# Mutating a minibinder against the methyltransferase RsmD

The target is 16S rRNA (guanine(966)-N(2))-methyltransferase RsmD from a Thermoanaerobaculia bacterium.

Target sequence: MRIEAGELKGRAVAVPPGARPTEGRVRGALLSIWSERLPDARFLDLFAASGAVGLEALSRGALEAVFVESGREACKVLERNLRLAPAGATRLVRLAVPEALGALAAAGERFDLVFADPPYAWTVTEVFLNGVAAILATGGELALEHSRRVRPPESGGGLVRREARRYGESALAFYAREP

Starting binder: MSKETLKKKIKINSKDLKEYQERHKEASEKFDEARDKGDKAGARKARQVMDEYSDVVIFLVVRIKALEKALKELQ

Co-folded model of the target and the binder:
């Protein structure tokens, strides 16, 4: 697959064996929706796999992207893909997502934009939303990709589901703190 | 490893954790200042320092959790 726009446009991104890549139309729609927020943003790519979404965010002006991936083979592919980015623009956190959220919170990390594309068997809970809330910057937002056959929680950790967009068998749910 | 040794290691690592959290906070403030000025290159350089401290904090959190689990298993 290839980066679709920005400074890295056209650069090839490898997909780990057996990974379900984020569909190109979902990735494009997400980053178009966030286009005004991406410049100088701190971006977190949860369940990163190939890192395509986080790399696209960097290509479109994000200041930094942090990638969370626990799979050994996926991390090897991800490390290779991250070489596309400018030096110092990326970090890889080799932990499962619940552990990563806790460790990032303990480190005082704050993110403007957070993307999560868990495996479809992964159950998204209020505990997950609590973990994300702890690492969202003021005004920050979570985008969750999920199967359209699943209804993710309405709220958790002070985050409220604000909007949903459908893309075939997938959907994007957006979460933010209430004003 | 003995219960006493595990408790000592947890105490030492927890003290280090607090110190690196403080260093990260200070570095994060410098990073925010550069970003507020629109100094993109400066912000990236300052973030590298911040990220080095953050990596230490992440490592210590993971280590402390492992030590706490081992202590609990000894009763």
């Amino acid at each position: 697959m290839r980066i679709e726009a920005g400074e890295l446009k056209g650069r090839a991104v490898a997909v780990p064996p057996g990974a379900r890549p984020t569909e190109g139309r979902v990735r494009g729609a997400l980053l178009s929706i966030w286009s005004e927020r991406l410049p100088d943003a701190r971006f977190l790519d949860l369940f990163a796999a190939s890192g395509a979404v986080g790399l696209e965010a960097l290509s479109r002006g994000a200041l930094e992207a942090v990638f969370v991936e626990s799979g050994r083979e996926a991390c090897k592919v991800l490390e290779r893909n991250l070489r596309l980015a400018p030096a110092g623009a990326t970090r890889l956190v080799r932990l499962a997502v619940p552990e990563a959220l806790g460790a990032l919170a303990a480190a005082g990390e704050r993110f403007d934009l957070v993307f999560a594309d868990p495996p479809y068997a992964w159950t998204v809970t209020e505990v997950f939303l609590n973990g994300v809330a702890a690492i969202l910057a003021t005004g920050g937002e979570l985008a969750l990709e999920h199967s359209r056959r699943v209804r993710p929680p309405e709220s958790g950790g002070g985050l409220v589901r604000r909007e949903a967009r459908r893309y075939g068998e997938s959907a994007l749910a957006f979460y933010a703190r209430e004003p | 490893m003995s219960k006493e040794t595990l408790k000592k290691k947890i105490k030492i690592n927890s003290k280090d954790l607090k110190e690196y959290q403080e260093r990260h906070k200070e570095a994060s403030e410098k990073f925010d200042e550069a970003r507020d000025k629109g100094d993109k290159a400066g912000a990236r350089k300052a973030r590298q320092v911040m990220d080095e401290y953050s990596d230490v904090v992440i490592f210590l959190v993971v280590r402390i959790k492992a030590l706490e689990k081992a202590l609990k298993e000894l009763q």

All structures and binding changes here are computed predictions, not lab measurements.

## 1. A to M at position 43

The starting binder is the first reference. Its A43, in helix 2, makes no lasting contact with the target. In the prediction, this mutation seems to help binding. M43 just grazes target D40, and binder R47 now rests against target R42. The longer side chain may fill out the interface edge, though the new contact is light. This mutant becomes the reference.

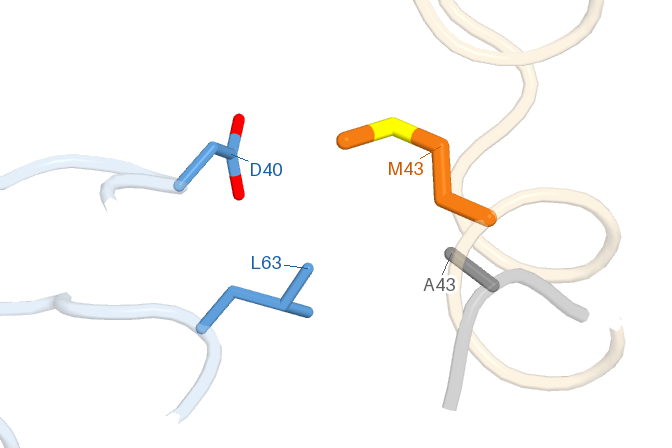
A to M at position 43 near target D40 and L63, with the old side chain gray, the new one orange and target residues blue. Only one of the repeated predictions is pictured each time, with dashes for its possible hydrogen bonds; some don't hold up in repeat predictions, and the text doesn't count them.

## 2. Q to N at position 21, D to E at 51, I to L at 58

Binder Q21, in helix 1, hydrogen-bonds to the backbone of target A106. In helix 2, D51 forms a salt bridge with target R91, and I58 sits against target A103. What happens to predicted binding is that it drops sharply. No reliable bound arrangement emerges, so there are no new contacts to read, and no single mutation can be blamed. The reference stays.

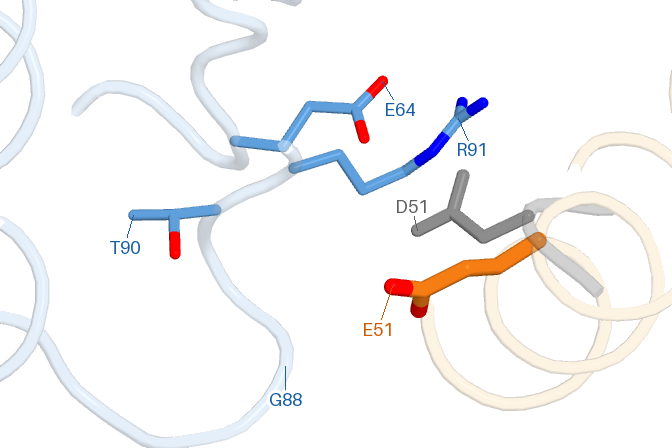
D to E at position 51, with target E64, G88, T90 and R91.

## 3. H to L at position 24, F to Y at 31, R to E at 47

In helix 1, H24 hydrogen-bonds to the backbone of target A107 and touches target G108, while F31 leans on target L63. In helix 2, R47 forms a salt bridge with target E64. Modelled binding with these mutations worsens greatly. The binder cannot be placed with confidence, and the mutant is dropped. A glutamate facing target E64 could be repelled, but the three effects cannot be separated.

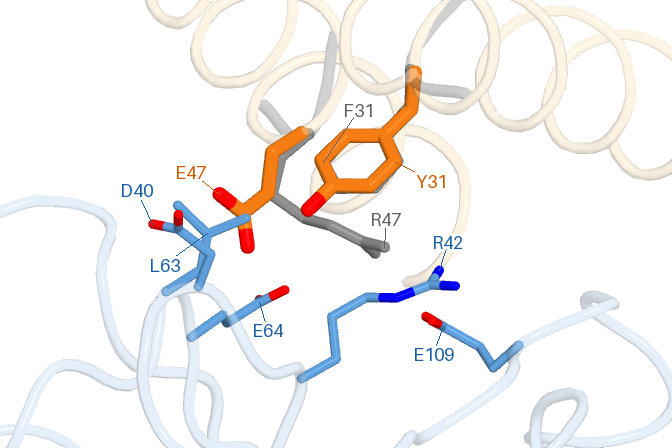
R to E at position 47 and F to Y at 31, overlaid on the reference pose, with target D40, R42, L63, E64 and E109.

## 4. V to W at position 62

V62, in helix 2, makes a hydrophobic contact with target L95. Think of this mutation as a predicted downgrade. W62 finds no stable partner, and binder R47 loses touch with target R42. The indole is probably too large to settle where valine does, so valine stays.

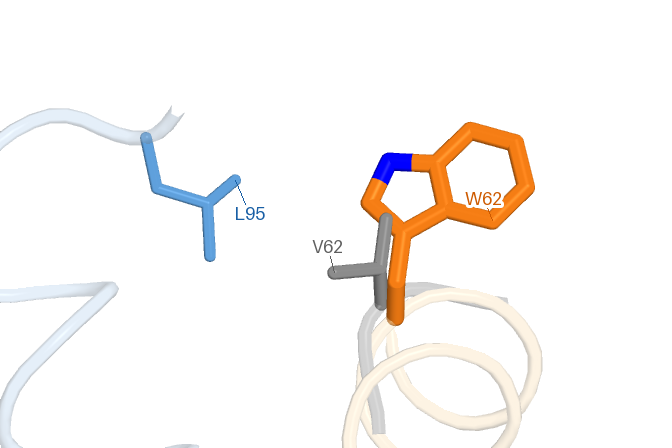
V to W at position 62, beside target L95.

## 5. D to E at position 51

Binder D51 lies against target R91 and pairs with its charge, close to the target's acidic E64 and E109. Glutamate on this target is a probable impairment, as modelled. E51 keeps both interactions with R91, while binder R47 moves away from target R42. These contacts don't clearly explain the loss, though an extra methylene may fit poorly among so many charges. The reference keeps aspartate.

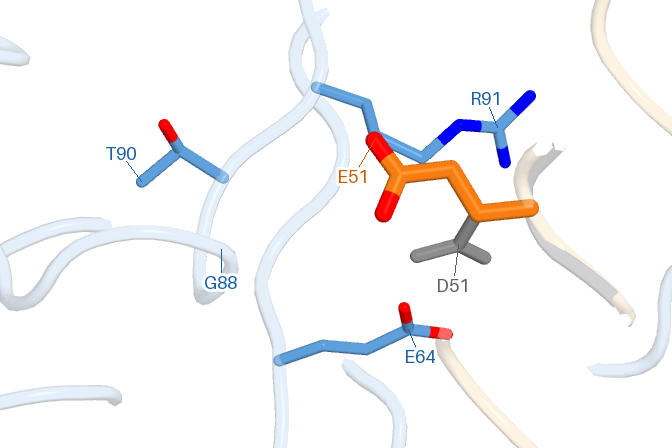
D to E at position 51, among target E64, G88, T90 and R91.

## 6. I to F at position 58

Binder I58 rests on target A103. This mutation seems to hurt predicted binding badly. The complex has no dependable pose, which suggests that a rigid aromatic ring cannot fit where isoleucine meets the target helix. Isoleucine is retained.

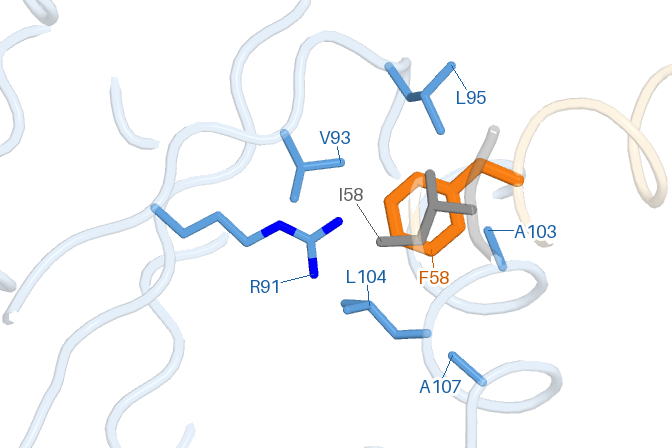
I to F at position 58, with target V93, L95, A103, L104 and A107.

## 7. V to I at position 57

V57, in helix 2, nestles against target A106 and A107. What happens to computed binding is that it goes down. I57 touches the same two alanines, so the contacts offer no explanation. Perhaps the fit is already too close for another carbon. The reference is unchanged.

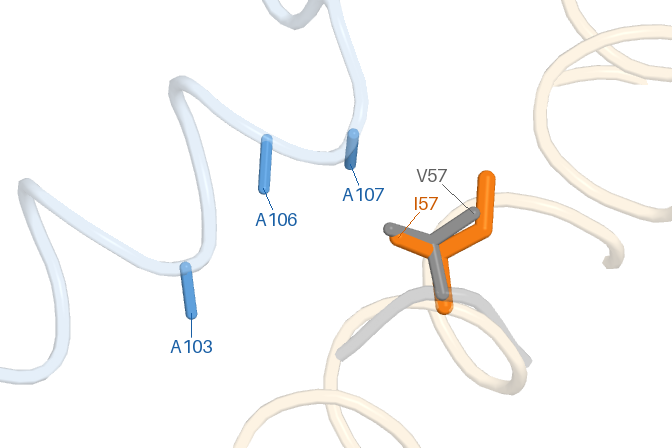
V to I at position 57, with target A103, A106 and A107.

## 8. R to W at position 47

Binder R47 has its salt bridge to target E64, but also presses against the like-charged target R42. Predicted binding with tryptophan worsens. W47 spreads over target L63, E64 and G88, with no salt bridge. The bulky ring apparently gains less than it gives up, and it is not kept.

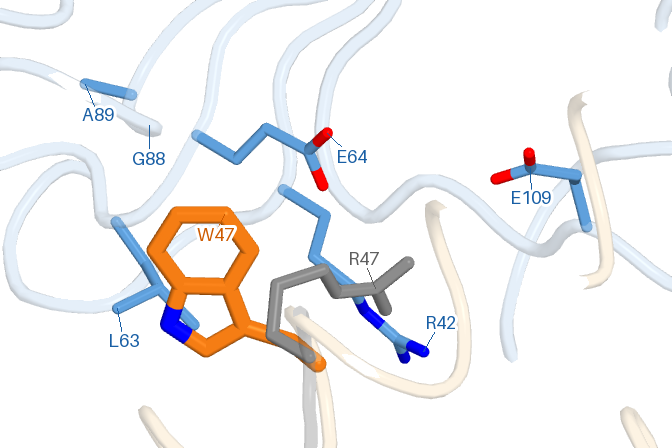
R to W at position 47, with target R42, L63, E64 and G88.

## 9. Q to L at position 48

Q48, in helix 2, has no consistent partner on the target. Think of leucine as a predicted upgrade. L48 brushes target G88. A little nonpolar cover there, along with leucine's liking for helices, may account for the gain. The reference now carries M43 and L48.

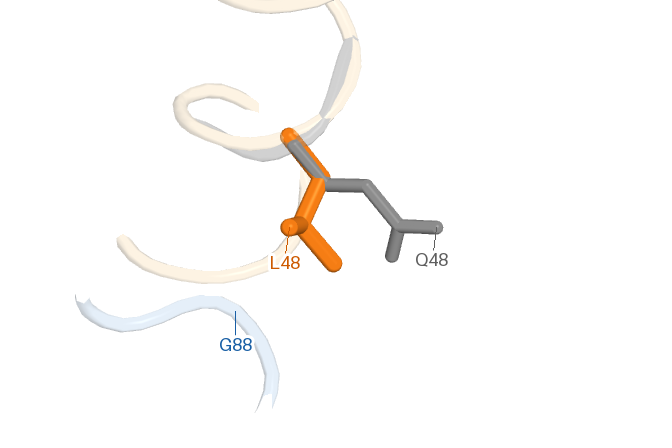
Q to L at position 48, beside target G88.

## 10. R to W at position 47, D to E at 51, V to A at 62

In this reference, R47 lies against target E64, D51 pairs with target R91, and V62 touches target L95. On the target, this trio is a probable severe impairment, according to the prediction. No trustworthy pose results. The first two mutations were each unfavorable alone, and alanine may fall short of L95, but their shares are unknown. None is carried forward.

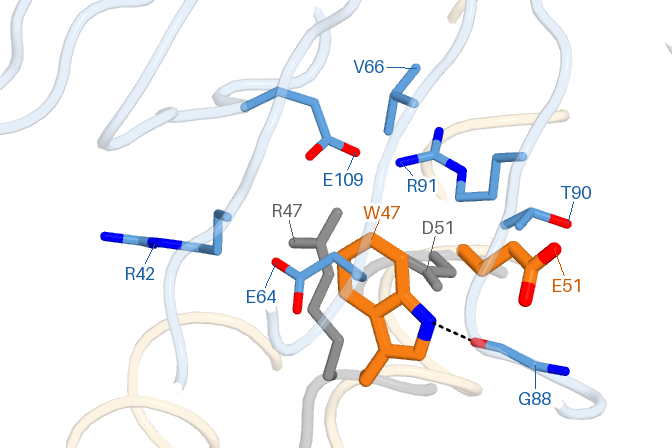
R to W at position 47 and D to E at 51, with target R42, E64, R91 and E109.

## 11. H to R at position 24, D to E at 51, V to P at 57

Binder H24 contacts target A107 and G108, D51 pairs with target R91, and V57 covers target A106 and A107. The combination seems to hurt modelled binding greatly. The binder's placement is uncertain. Proline lacks the backbone NH that a helix needs and could distort helix 2, although this mutant doesn't isolate it. The reference stands.

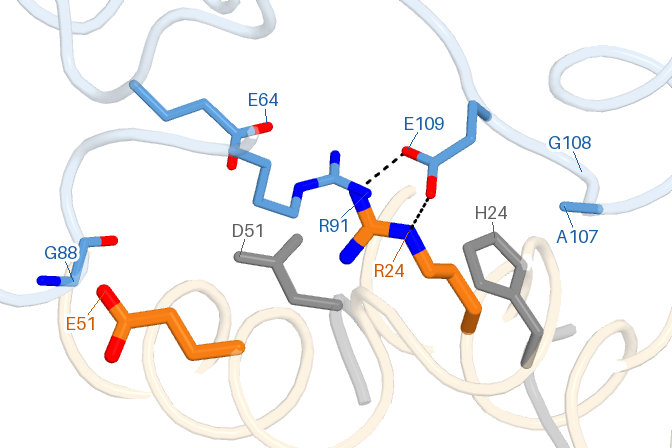
H to R at position 24 and D to E at 51, with target E64, R91, A107, G108 and E109.

## 12. D to P at position 55

D55, in helix 2, also forms a salt bridge with target R91. What happens to expected binding is that it falls steeply. P55 makes no lasting contact. Binder D51 no longer lies snugly on target R91, nor binder S54 on target E109, and binder R35 approaches the like-charged target R42. Proline removes a charge pair and probably disturbs the neighboring helical turn too. Aspartate stays.

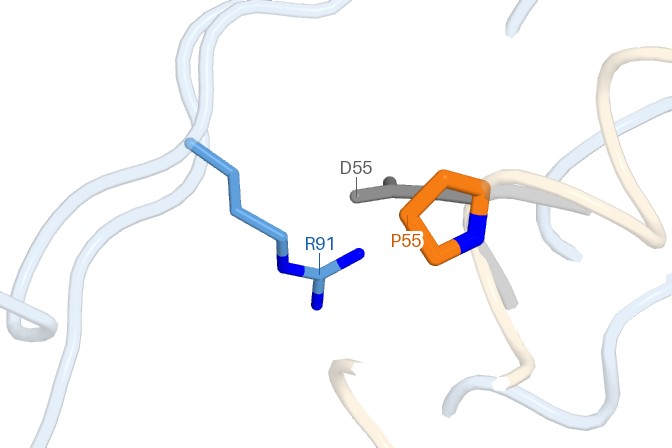
D to P at position 55, beside target R91.

## 13. R to M at position 47, L to F at 48, D to E at 51

Binder R47 touches target E64, L48 grazes target G88, and D51 pairs with target R91. Computed binding with this set worsens. M47 contacts target L63 and E64, F48 has no regular partner, and E51 touches R91 without the salt bridge. That lost bridge may contribute, and E51 was unfavorable alone, but the other two effects remain unresolved. The mutant is set aside.

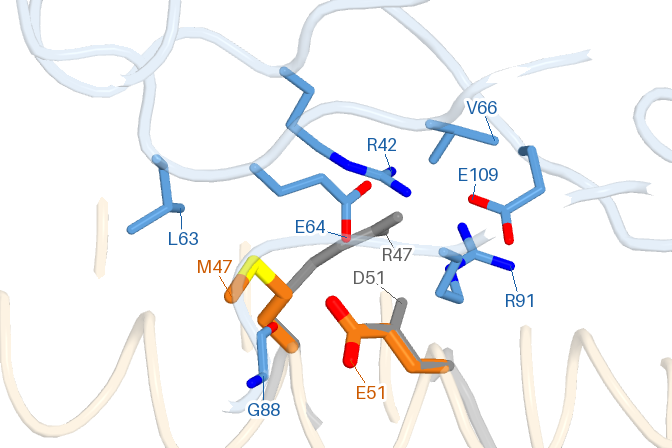
D to E at position 51 and R to M at 47, with target R42, L63, E64 and R91.

## 14. Q to M at position 21, L to K at 48, V to I at 62

Binder Q21 hydrogen-bonds to the backbone of target A106, L48 skims target G88, and V62 meets target L95. Think of these mutations as a large predicted downgrade. No convincing complex forms in the model. Methionine cannot donate glutamine's hydrogen bond, which is one possible cause among three changes. The reference remains.

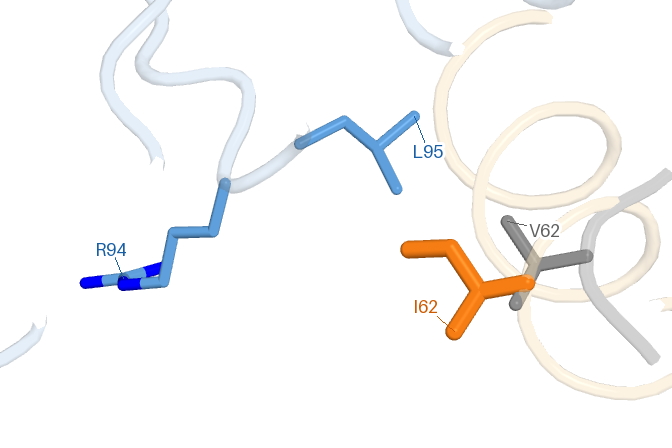
V to I at position 62, with target R94 and L95.

## 15. D to Y at position 51

Binder D51 bridges to target R91 while sitting near the negative charges of target E64 and E109. Tyrosine on this target is predicted to be a major impairment. Y51 touches R91 and E64 and hydrogen-bonds to the latter. Binder H24 gains a hydrogen bond to target E109, and binder R35 nears target R42. The salt bridge is gone, however. Taken with the glutamate result, this suggests the site needs both negative charge and a short side chain. D51 is kept.

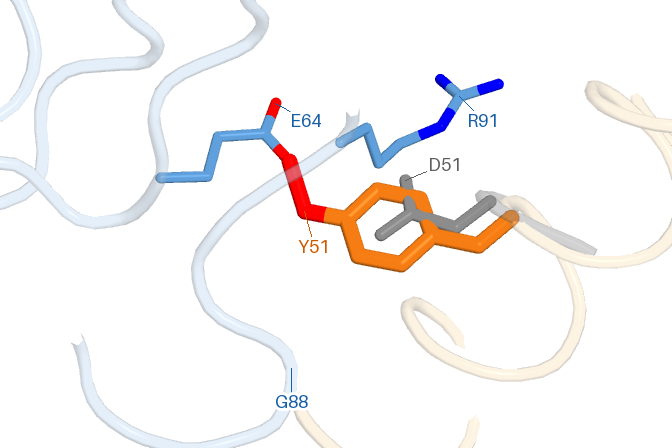
D to Y at position 51, with target E64, G88 and R91.

## 16. R to M at position 47

Binder R47 rests on target E64, without a salt bridge in this reference. Made alone, this mutation seems to help predicted binding. M47 reaches target L63 as well as E64, and binder K40 settles against target D40. Tryptophan reached L63 too, so methionine's advantage is probably its slim, flexible shape. Its benefit seems to have been masked in mutant 13. M47 joins the reference.

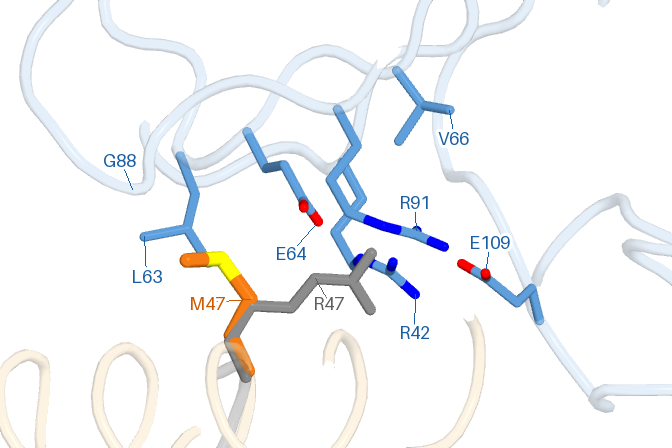
R to M at position 47, with target R42, L63, E64 and V66.

## 17. D to E at position 16, H to F at 24, F to E at 59

D16 in helix 1 and F59 in helix 2 have no regular target contacts. H24 touches target A107 and G108 and hydrogen-bonds to the A107 backbone. What happens to predicted binding is that it goes up. F24 gives up the hydrogen bond but lies across target A107, G108 and E109, while binder E16 and E59 stay out of contact. Broader packing by the ring is a plausible cause, though the other two mutations may act indirectly. All three are carried forward.

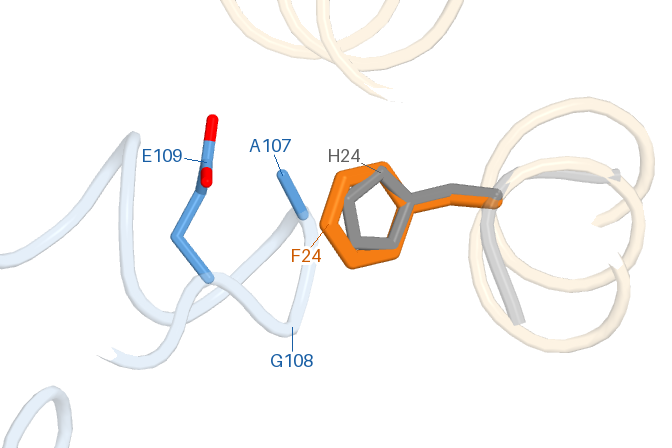
H to F at position 24, with target A107, G108 and E109.

## What this target wants from a binder

Mutant 17 is the best design overall, with a confidently modelled interface and far better predicted binding than the start. It carries E16, F24, M43, M47, L48 and E59.

Final binder: MSKETLKKKIKINSKELKEYQERFKEASEKFDEARDKGDKAGMRKAMLVMDEYSDVVIELVVRIKALEKALKELQ

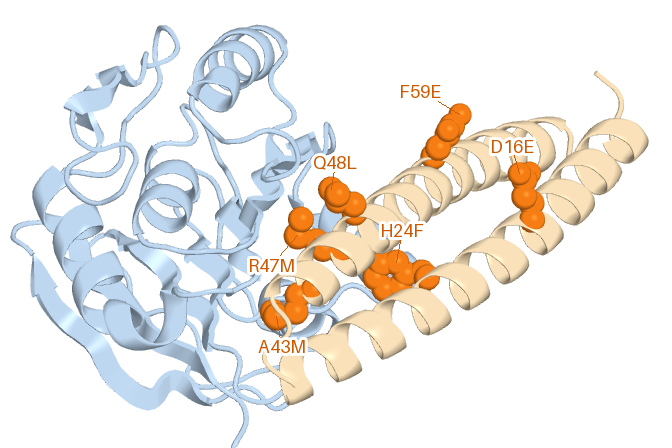
The whole final complex, with the target pale blue, the binder pale orange and side chains that differ from the start as orange spheres.

The predictions favor a helix 2 that presents aspartates at 51 and 55 to target R91. In the final model, binder D51 also pairs with target R42, and binder S54 hydrogen-bonds to target R91 and E109. Further along, they favor compact branched side chains: V57 on target A106 and A107, I58 on target A103, and V62 on target L95.

Around that center, the favored residues are nonpolar: methionine at 47 over target L63 and E64, leucine at 48 by target G88, and methionine at 43, although it has no steady contact in the final model. Phenylalanine at 24 and glutamine at 21 look suitable, but neither position was varied alone. Binder F31, R35, K40 and V61 also contact the target, with their individual contributions untested.

The predictions argue against extra bulk at 57, 58 or 62, a longer or aromatic side chain at 51, tryptophan at 47, and proline within helix 2.